# A nanobody against a CdiI immunity protein domain

An aspartate on a helix of the target sat between arginines of the starting nanobody, forming salt bridges with them. The target was a CdiI immunity protein domain-containing protein from Alphaproteobacteria, and the site around this aspartate spanned helical surface and nearby loops. All structures were predictions, and every statement about binding was inferred from them without measurement.

Target sequence: MDDLAFALTRFLSGEGTSLATANSLEVLLDAAYPEDETVQDVVVDLASYRPGGGEFLFDTPEMQRRLSRLQTYLKTKS

Starting nanobody (VHH): QVQLQESGGGSVQAGGSLKLSCAASGRSLSDYAVGWFRQAPGQDREFVATITRRGRTLYADSVKGRFTISRDNAKNTGYLQMNSLKPEDTAVYYCAAGDRAAPRFEEDVDYWGQGTQVTVSS

Modelled complex:
Amino acid sequence: MDDLAFALTRFLSGEGTSLATANSLEVLLDAAYPEDETVQDVVVDLASYRPGGGEFLFDTPEMQRRLSRLQTYLKTKS
Amino acid sequence: QVQLQESGGGSVQAGGSLKLSCAASGRSLSDYAVGWFRQAPGQDREFVATITRRGRTLYADSVKGRFTISRDNAKNTGYLQMNSLKPEDTAVYYCAAGDRAAPRFEEDVDYWGQGTQVTVSS
């Protein structure tokens, strides 16, 4: 399992939802899909992620919803 | 390694406009995301906008629709167009650059400019 797939799976399962993991996903997604506008929107979403949430920030459940949609989208590309 | 120098700050009446520039030297700005933060007296430094290396933008809700971040990699310069300025926008504005795809928080920033004062009079 490559690093991107591993980090994404852990985030969606709730096993790895730290800010550090979100930052790693941001970097990995940006590098893997530099010209995919759908992926790049999620890269920007990850920048507004905080595990505890906050005003105008995504909490863990919201980020999981967005990453789940992204995982489905990536499967349809392959 | 990259040096950032802001310009374009000043005083303006409420409702006015200013355009800030952030000239980079030492390294190509095309390798970095570019952002703008601001700090009003007695407050923490606050996120304003970021533009990724790919040109995607993110704005603080307080400035959406009024501010536009852009970059010109050929001139090694970032920009912040500020329209419909309010007294609440009065702050020192800092150019930021980093290795992150979309730095949103102070800890994501690797390089800061010196800051430029923007004052909006009522």

Residues are numbered sequentially along each chain, not by an antibody scheme. In the binder's CDR2, R53 and R54 paired with target D30, R56 paired with target D41, and L58 lay against target V44. Binder framework residue D61 touched target F56, while CDR3 stretched from target N23 and E26 to A47, R50 and L57. Each trial edited the best design up to that point, called the baseline.

## The acidic face around E26, D30 and D41

Trial 1 introduced A101P in CDR3, where the alanine had rested on target E26 and D30 and made a backbone hydrogen bond to E26. The variant was more likely to bind, by the model, and became the baseline. Proline lost that hydrogen bond but kept the packing and extended it to target V27, while the backbone of binder A102 now bonded to E26. The ring probably helped by covering more of the helix and stiffening the loop.

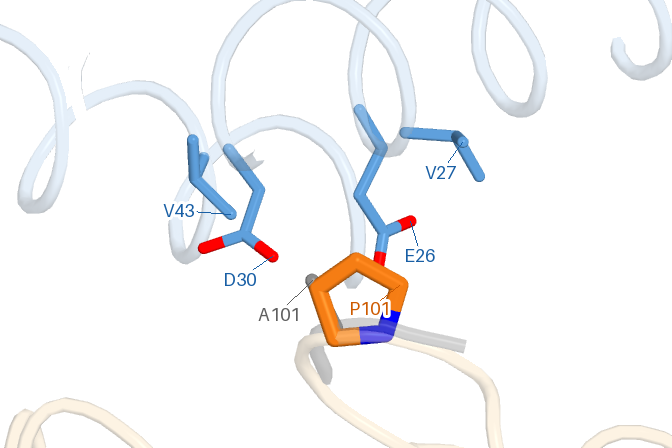
A101P beside target E26, V27, D30 and V43, with the old side chain gray, the new one orange and target residues blue. In every panel, a dashed line is a polar contact in that particular model; the text follows the consensus of the predictions, so the two can differ.

Trial 2 combined R54V, R100Q and A102V. Binder R54 had held target D30 through a salt bridge and a backbone hydrogen bond, and had touched P34 and Q40. R100 had hydrogen-bonded to target N23 and paired with E26, to which A102 also bonded. The predicted effect was neutral, and the baseline stayed. V54 retained only the P34 and Q40 contacts, Q100 hydrogen-bonded to E26, and V102 kept its backbone bond while packing against E26, V43, V44 and A47. Added nonpolar contact may have offset the lost salt bridges, although the edits could not be judged separately.

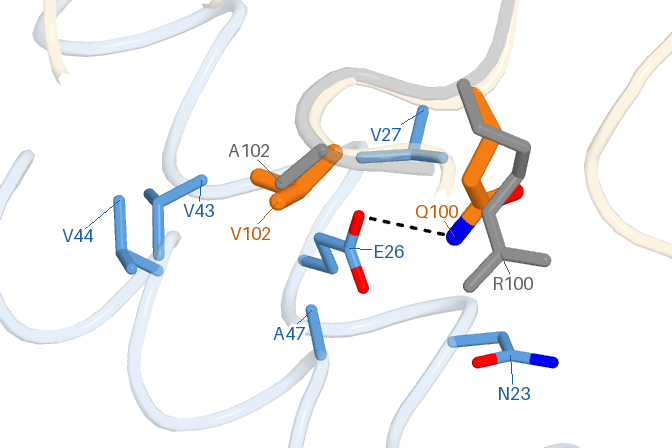
A102V and R100Q with target N23, E26, V27, V43, V44 and A47.

In trial 3, R100S alone replaced the arginine that spanned target N23 and E26. This was computed to be strongly unfavorable and was discarded. The complex could no longer be placed reliably. Serine was probably too short to reach these partners, whereas the longer glutamine had still reached E26.

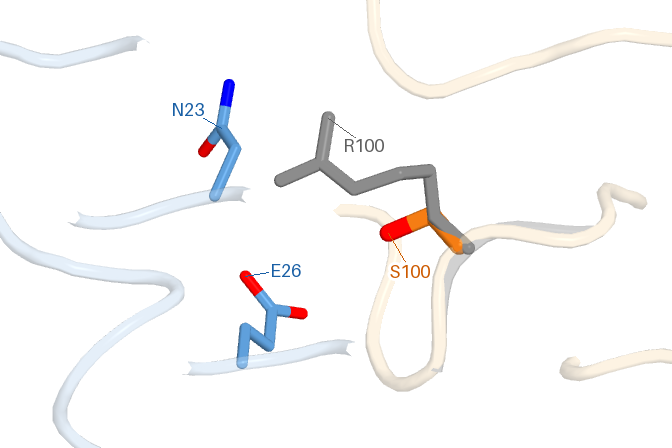
R100S near target N23 and E26.

Trial 4 tested R56D in CDR2, at the arginine that lay against target Q40 and paired with D41. By the model, the variant was far less likely to bind, and it was dropped. Its position on the target was uncertain, but the edit would have exchanged an attractive charge pair for repulsion from D41.

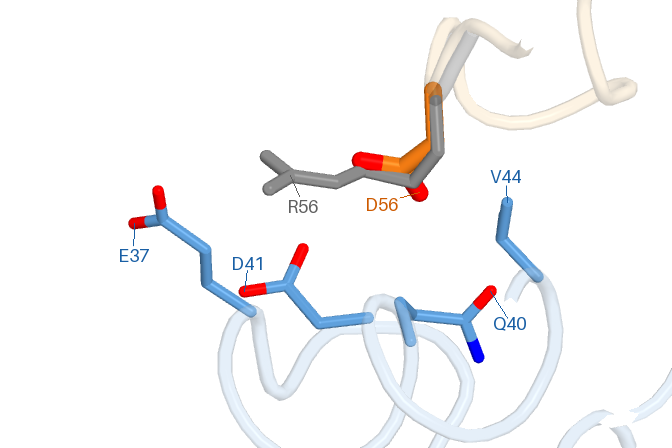
R56D with target E37, Q40, D41 and V44.

Trial 5 made A102G, removing the methyl group from the binder residue whose backbone bonded to target E26. The predicted effect was strongly negative, so alanine remained. No dependable binding geometry emerged. Glycine can make the same backbone bond, but its flexibility may have loosened the loop that presented it.

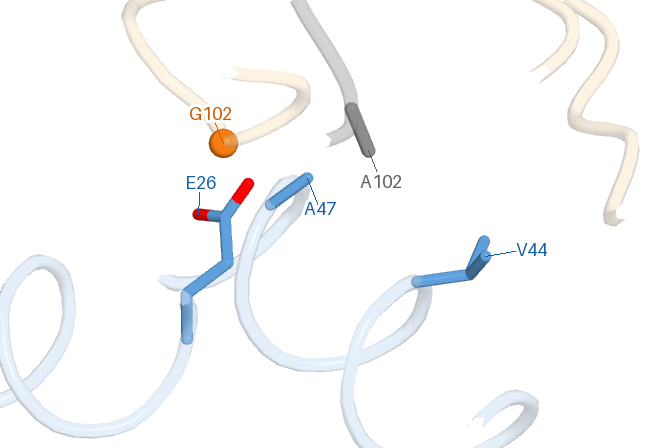
A102G, laid onto the earlier design's pose, near target E26, V44 and A47.

In trial 6, A102L enlarged the same alanine next to target E26. This too was computed to be highly unfavorable and was set aside, with the binder's placement unresolved. Since valine had been accommodated in trial 2, albeit with other edits, the space toward target V44 and A47 probably admitted a compact side chain but not leucine's extra length.

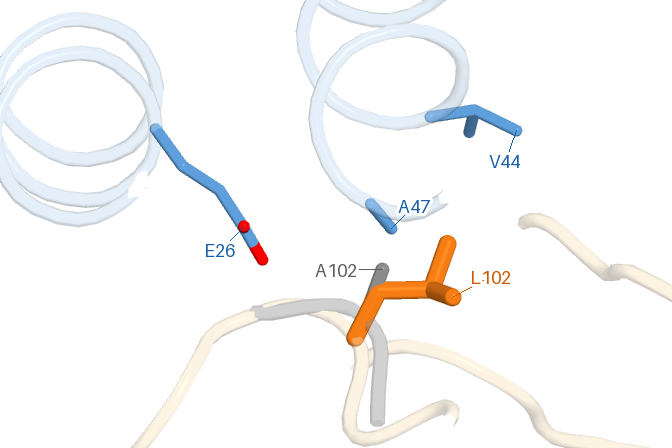
A102L facing target E26, V44 and A47.

## Both ends of the CDR3 contact

Trial 7 brought together R100S, P101V and F105R. The original binder residues had contacted target N23 and E26, the E26, V27 and D30 patch, and R50, respectively. The variant was much less likely to bind, by the model, and was not kept. It yielded no trustworthy complex. R100S had done as much alone, so the other edits could not be assessed, though an arginine at 105 would be expected to repel target R50.

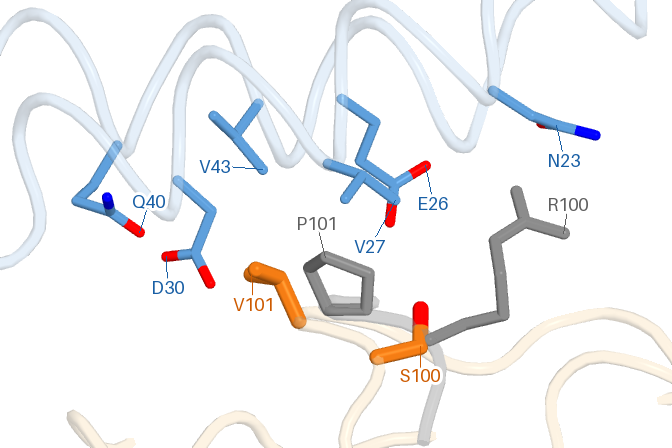
P101V and R100S with target N23, E26, V27, D30, Q40 and V43.

Trial 8 comprised R54Y, R100N and F105P, replacing the binder's contacts with target D30, P34 and Q40, with N23 and E26, and with R50. Together they had a large negative predicted effect, and the baseline was unchanged. The model found no convincing arrangement. Salt bridges and an aromatic contact had been removed at once, and no single edit could be blamed.

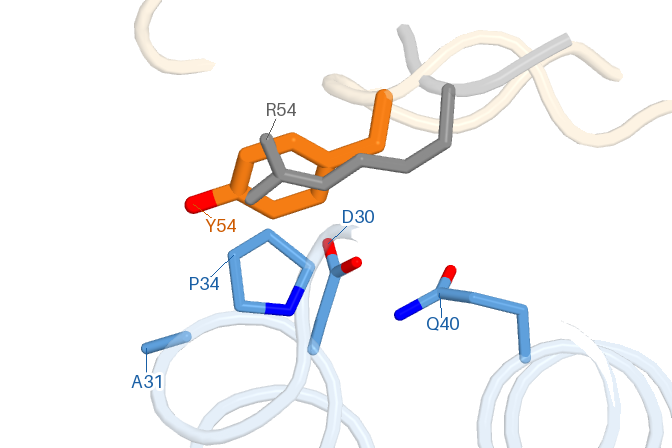
R54Y beside target D30, A31, P34 and Q40.

## The patch around A47, R50 and L57

Trial 9 introduced R104K in CDR3, where the arginine had rested against target A47. The edit was computed to be strongly unfavorable and was rejected. Lysine instead touched and hydrogen-bonded to target S48. Positive charge was thus not sufficient, and the shape of arginine's flat guanidinium group may have mattered.

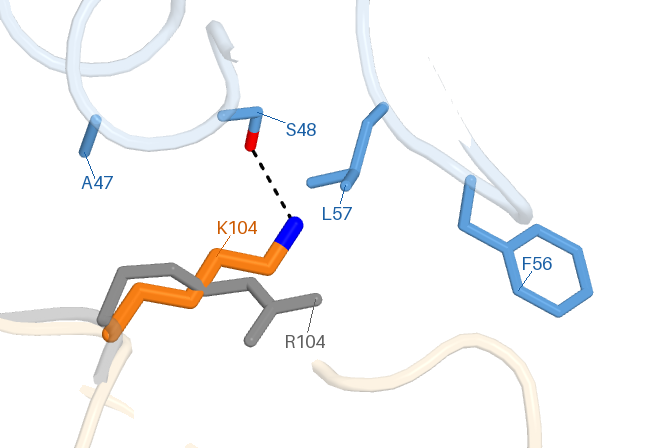
R104K with target A47, S48, F56 and L57.

In trial 10, F105W enlarged the binder ring that lay against target R50. The variant was about as likely to bind as the baseline, by the model, and phenylalanine was retained. Tryptophan packed against R50 and L57 and hydrogen-bonded to the backbone of A47. The site apparently had room for a larger aromatic, but the extra bond brought no evident benefit.

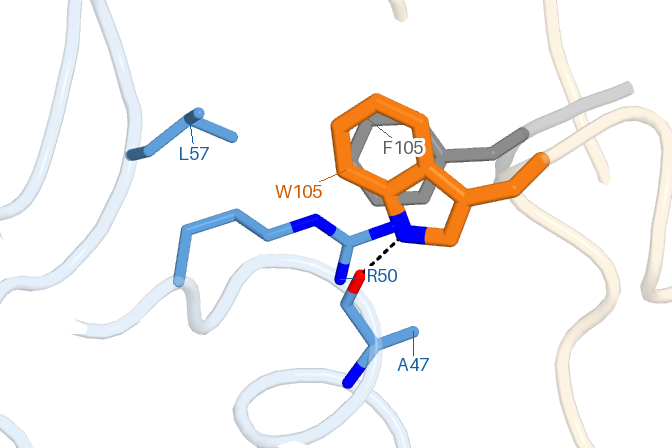
F105W beside target A47, R50 and L57.

Trial 11 placed an aromatic ring at the binder's contact with target A47 through R104Y. The predicted effect was sharply negative, and the edit was dropped. No well-defined complex was obtained. Tyrosine offered a flat surface, but lacked arginine's charge and flexible stem.

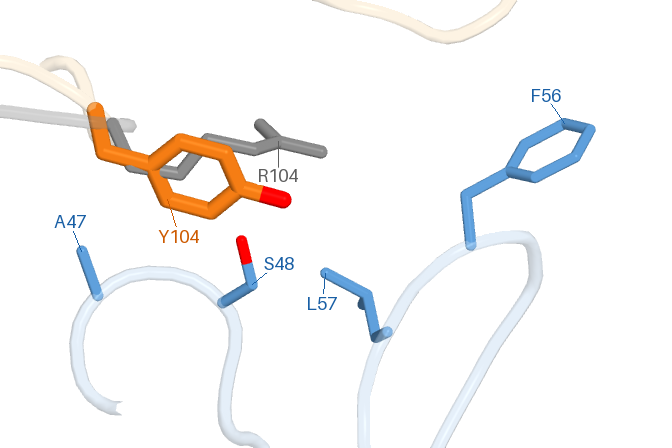
R104Y, laid onto the earlier design's pose, near target A47, S48, F56 and L57.

Trial 12 tried R104W, a bulkier ring in place of the arginine on target A47. By the model, binding became far less likely, so the baseline stood. The docking was again uncertain, suggesting that more aromatic surface could not substitute for arginine.

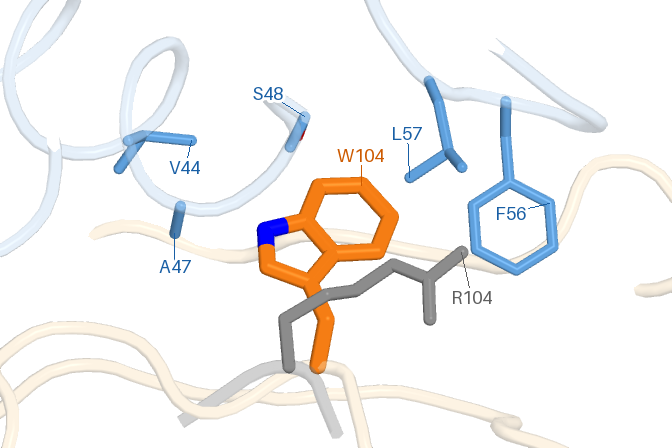
R104W with target V44, A47, S48, F56 and L57.

Trial 13 used R104Q, a flexible, neutral replacement for the same A47 contact. It was computed to be very unfavorable, gave no reliable placement and was discarded. The position seemed to require arginine's combination of length, shape and charge, a strictness that its modest contact with A47 did not explain.

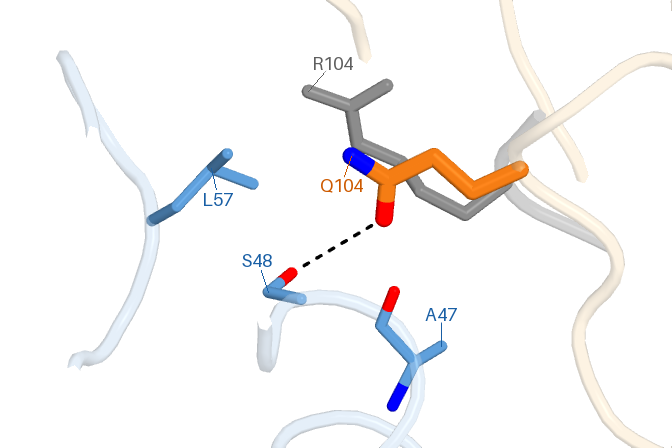
R104Q near target A47, S48 and L57.

## The E26 contact and the surrounding loops

In trial 14, A102K gave a long, positive side chain to the binder residue whose backbone bonded to target E26. The predicted effect was strongly negative, and alanine stayed. The model could not settle on a complex. Despite the nearby acid, lysine probably met the same size limit as leucine, with the added cost of confining a charge near target V44 and A47.

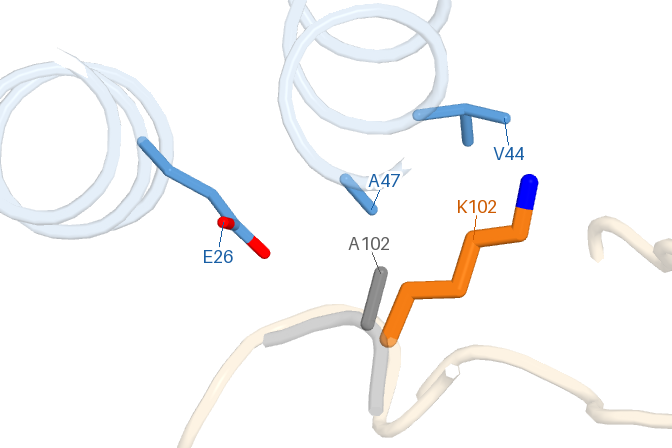
A102K facing target E26, V44 and A47.

Trial 15 combined L29I in CDR1, G55L in CDR2 and D99E in CDR3, none at a residue in steady contact with the target. The set was computed to be favorable and was carried forward as the baseline. The new side chains also made no lasting target contact, so direct interactions did not explain the gain. An effect on loop shape was possible, but could not be assigned to any one edit.

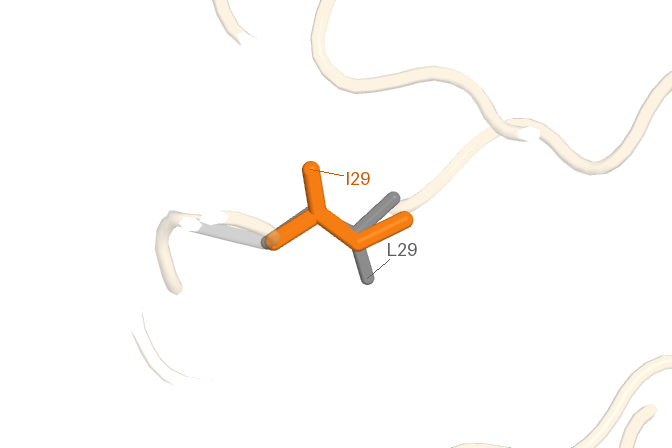
L29I, with no target residue close enough to be drawn.

## Contacts with R50, E26 and D41

Trial 16 made F105Y, adding a hydroxyl to the binder ring that packed against target R50 and L57. The variant was much less likely to bind, by the model, and was not adopted. Tyrosine still touched R50 and hydrogen-bonded to it, but the L57 contact disappeared, as did the salt bridge from binder E107 to R50. Because the larger tryptophan had been tolerated, the likely cause was the hydroxyl diverting R50 rather than bulk.

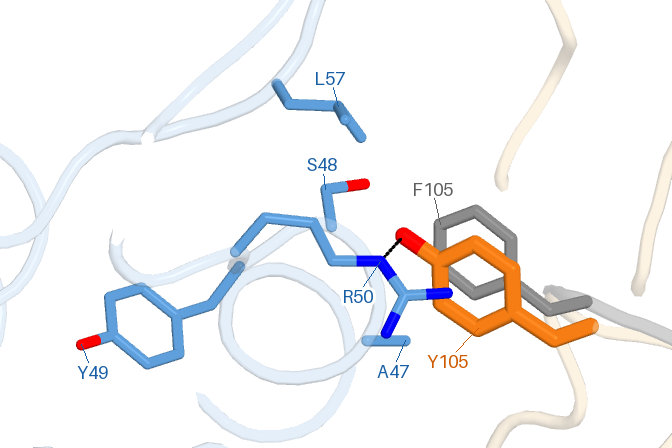
F105Y with target A47, S48, Y49, R50 and L57.

Trial 17 tested R100K at the arginine that hydrogen-bonded to target N23 and paired with E26. The predicted effect was positive, and this variant became the baseline. Lysine preserved those interactions and also packed against E26. Elsewhere, binder R54 regained its hydrogen bond to the backbone of target D30, which the preceding baseline had lacked. Lysine probably supplied the necessary reach while fitting more closely against the helix.

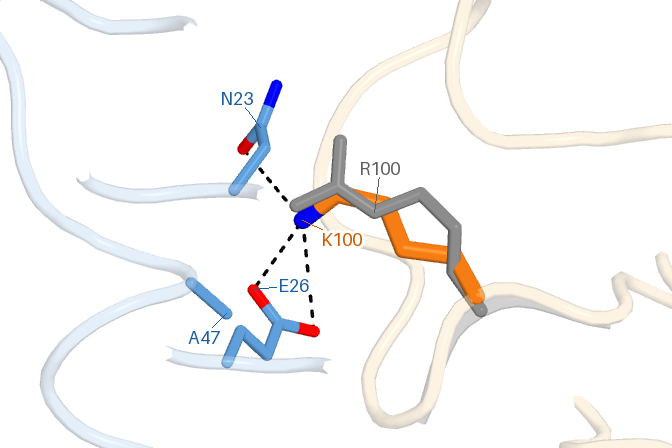
R100K beside target N23, E26 and A47.

In trial 18, R56E replaced the CDR2 arginine that paired with target D41 and lay against Q40 and V44. This was computed to be strongly unfavorable, and arginine was kept. Glutamate still touched Q40, but lost V44 and brought its negative charge close to D41. Together with R56D, this pointed to charge repulsion, which a longer acid did not relieve.

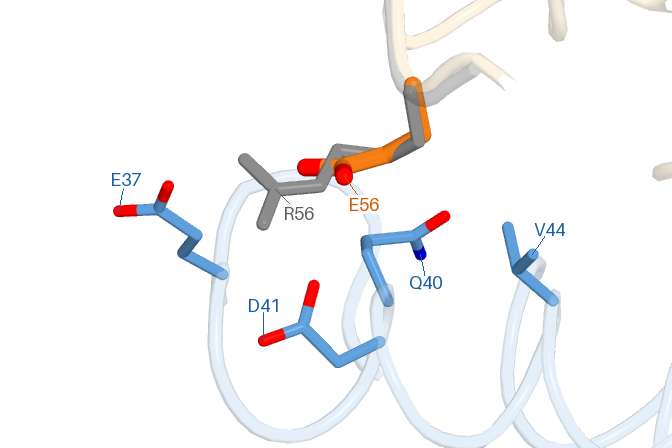
R56E with target E37, Q40, D41 and V44.

## The assembled interface

The best design was the baseline from trial 17, carrying L29I, G55L, D99E, R100K and A101P. By the model, it was far more likely to bind than the starting nanobody, and its interface was predicted with confidence.

Final nanobody: QVQLQESGGGSVQAGGSLKLSCAASGRSISDYAVGWFRQAPGQDREFVATITRRLRTLYADSVKGRFTISRDNAKNTGYLQMNSLKPEDTAVYYCAAGEKPAPRFEEDVDYWGQGTQVTVSS

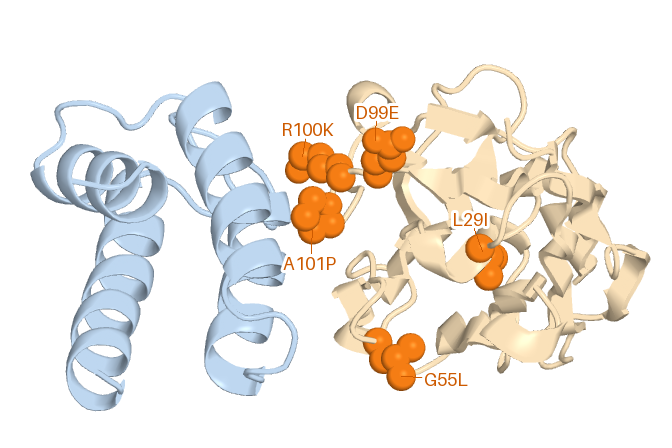
The final complex, with the target pale blue, the binder pale orange and side chains that differ from the start as orange spheres.

The predictions favored positive binder side chains along the target's acidic face: arginine at 56 for D41, and lysine at 100 for E26 and N23. Arginines at 53 and 54 met target D30, although 53 was never varied and valine at 54 was tolerated within a combination. In CDR3, the model preferred proline at 101 over target V27 and a small side chain at 102, either alanine or possibly valine.

Toward the target's loops, it favored arginine at binder position 104 against A47 and phenylalanine or tryptophan at 105 against R50 and L57, with binder E107 left free to pair with R50. Binder I29, L55 and E99 were favored only as a set. The choices to avoid, by these predictions, were acids at 56, a short side chain such as serine at 100, glycine or long side chains at 102, any of the tested replacements at 104, and tyrosine at 105.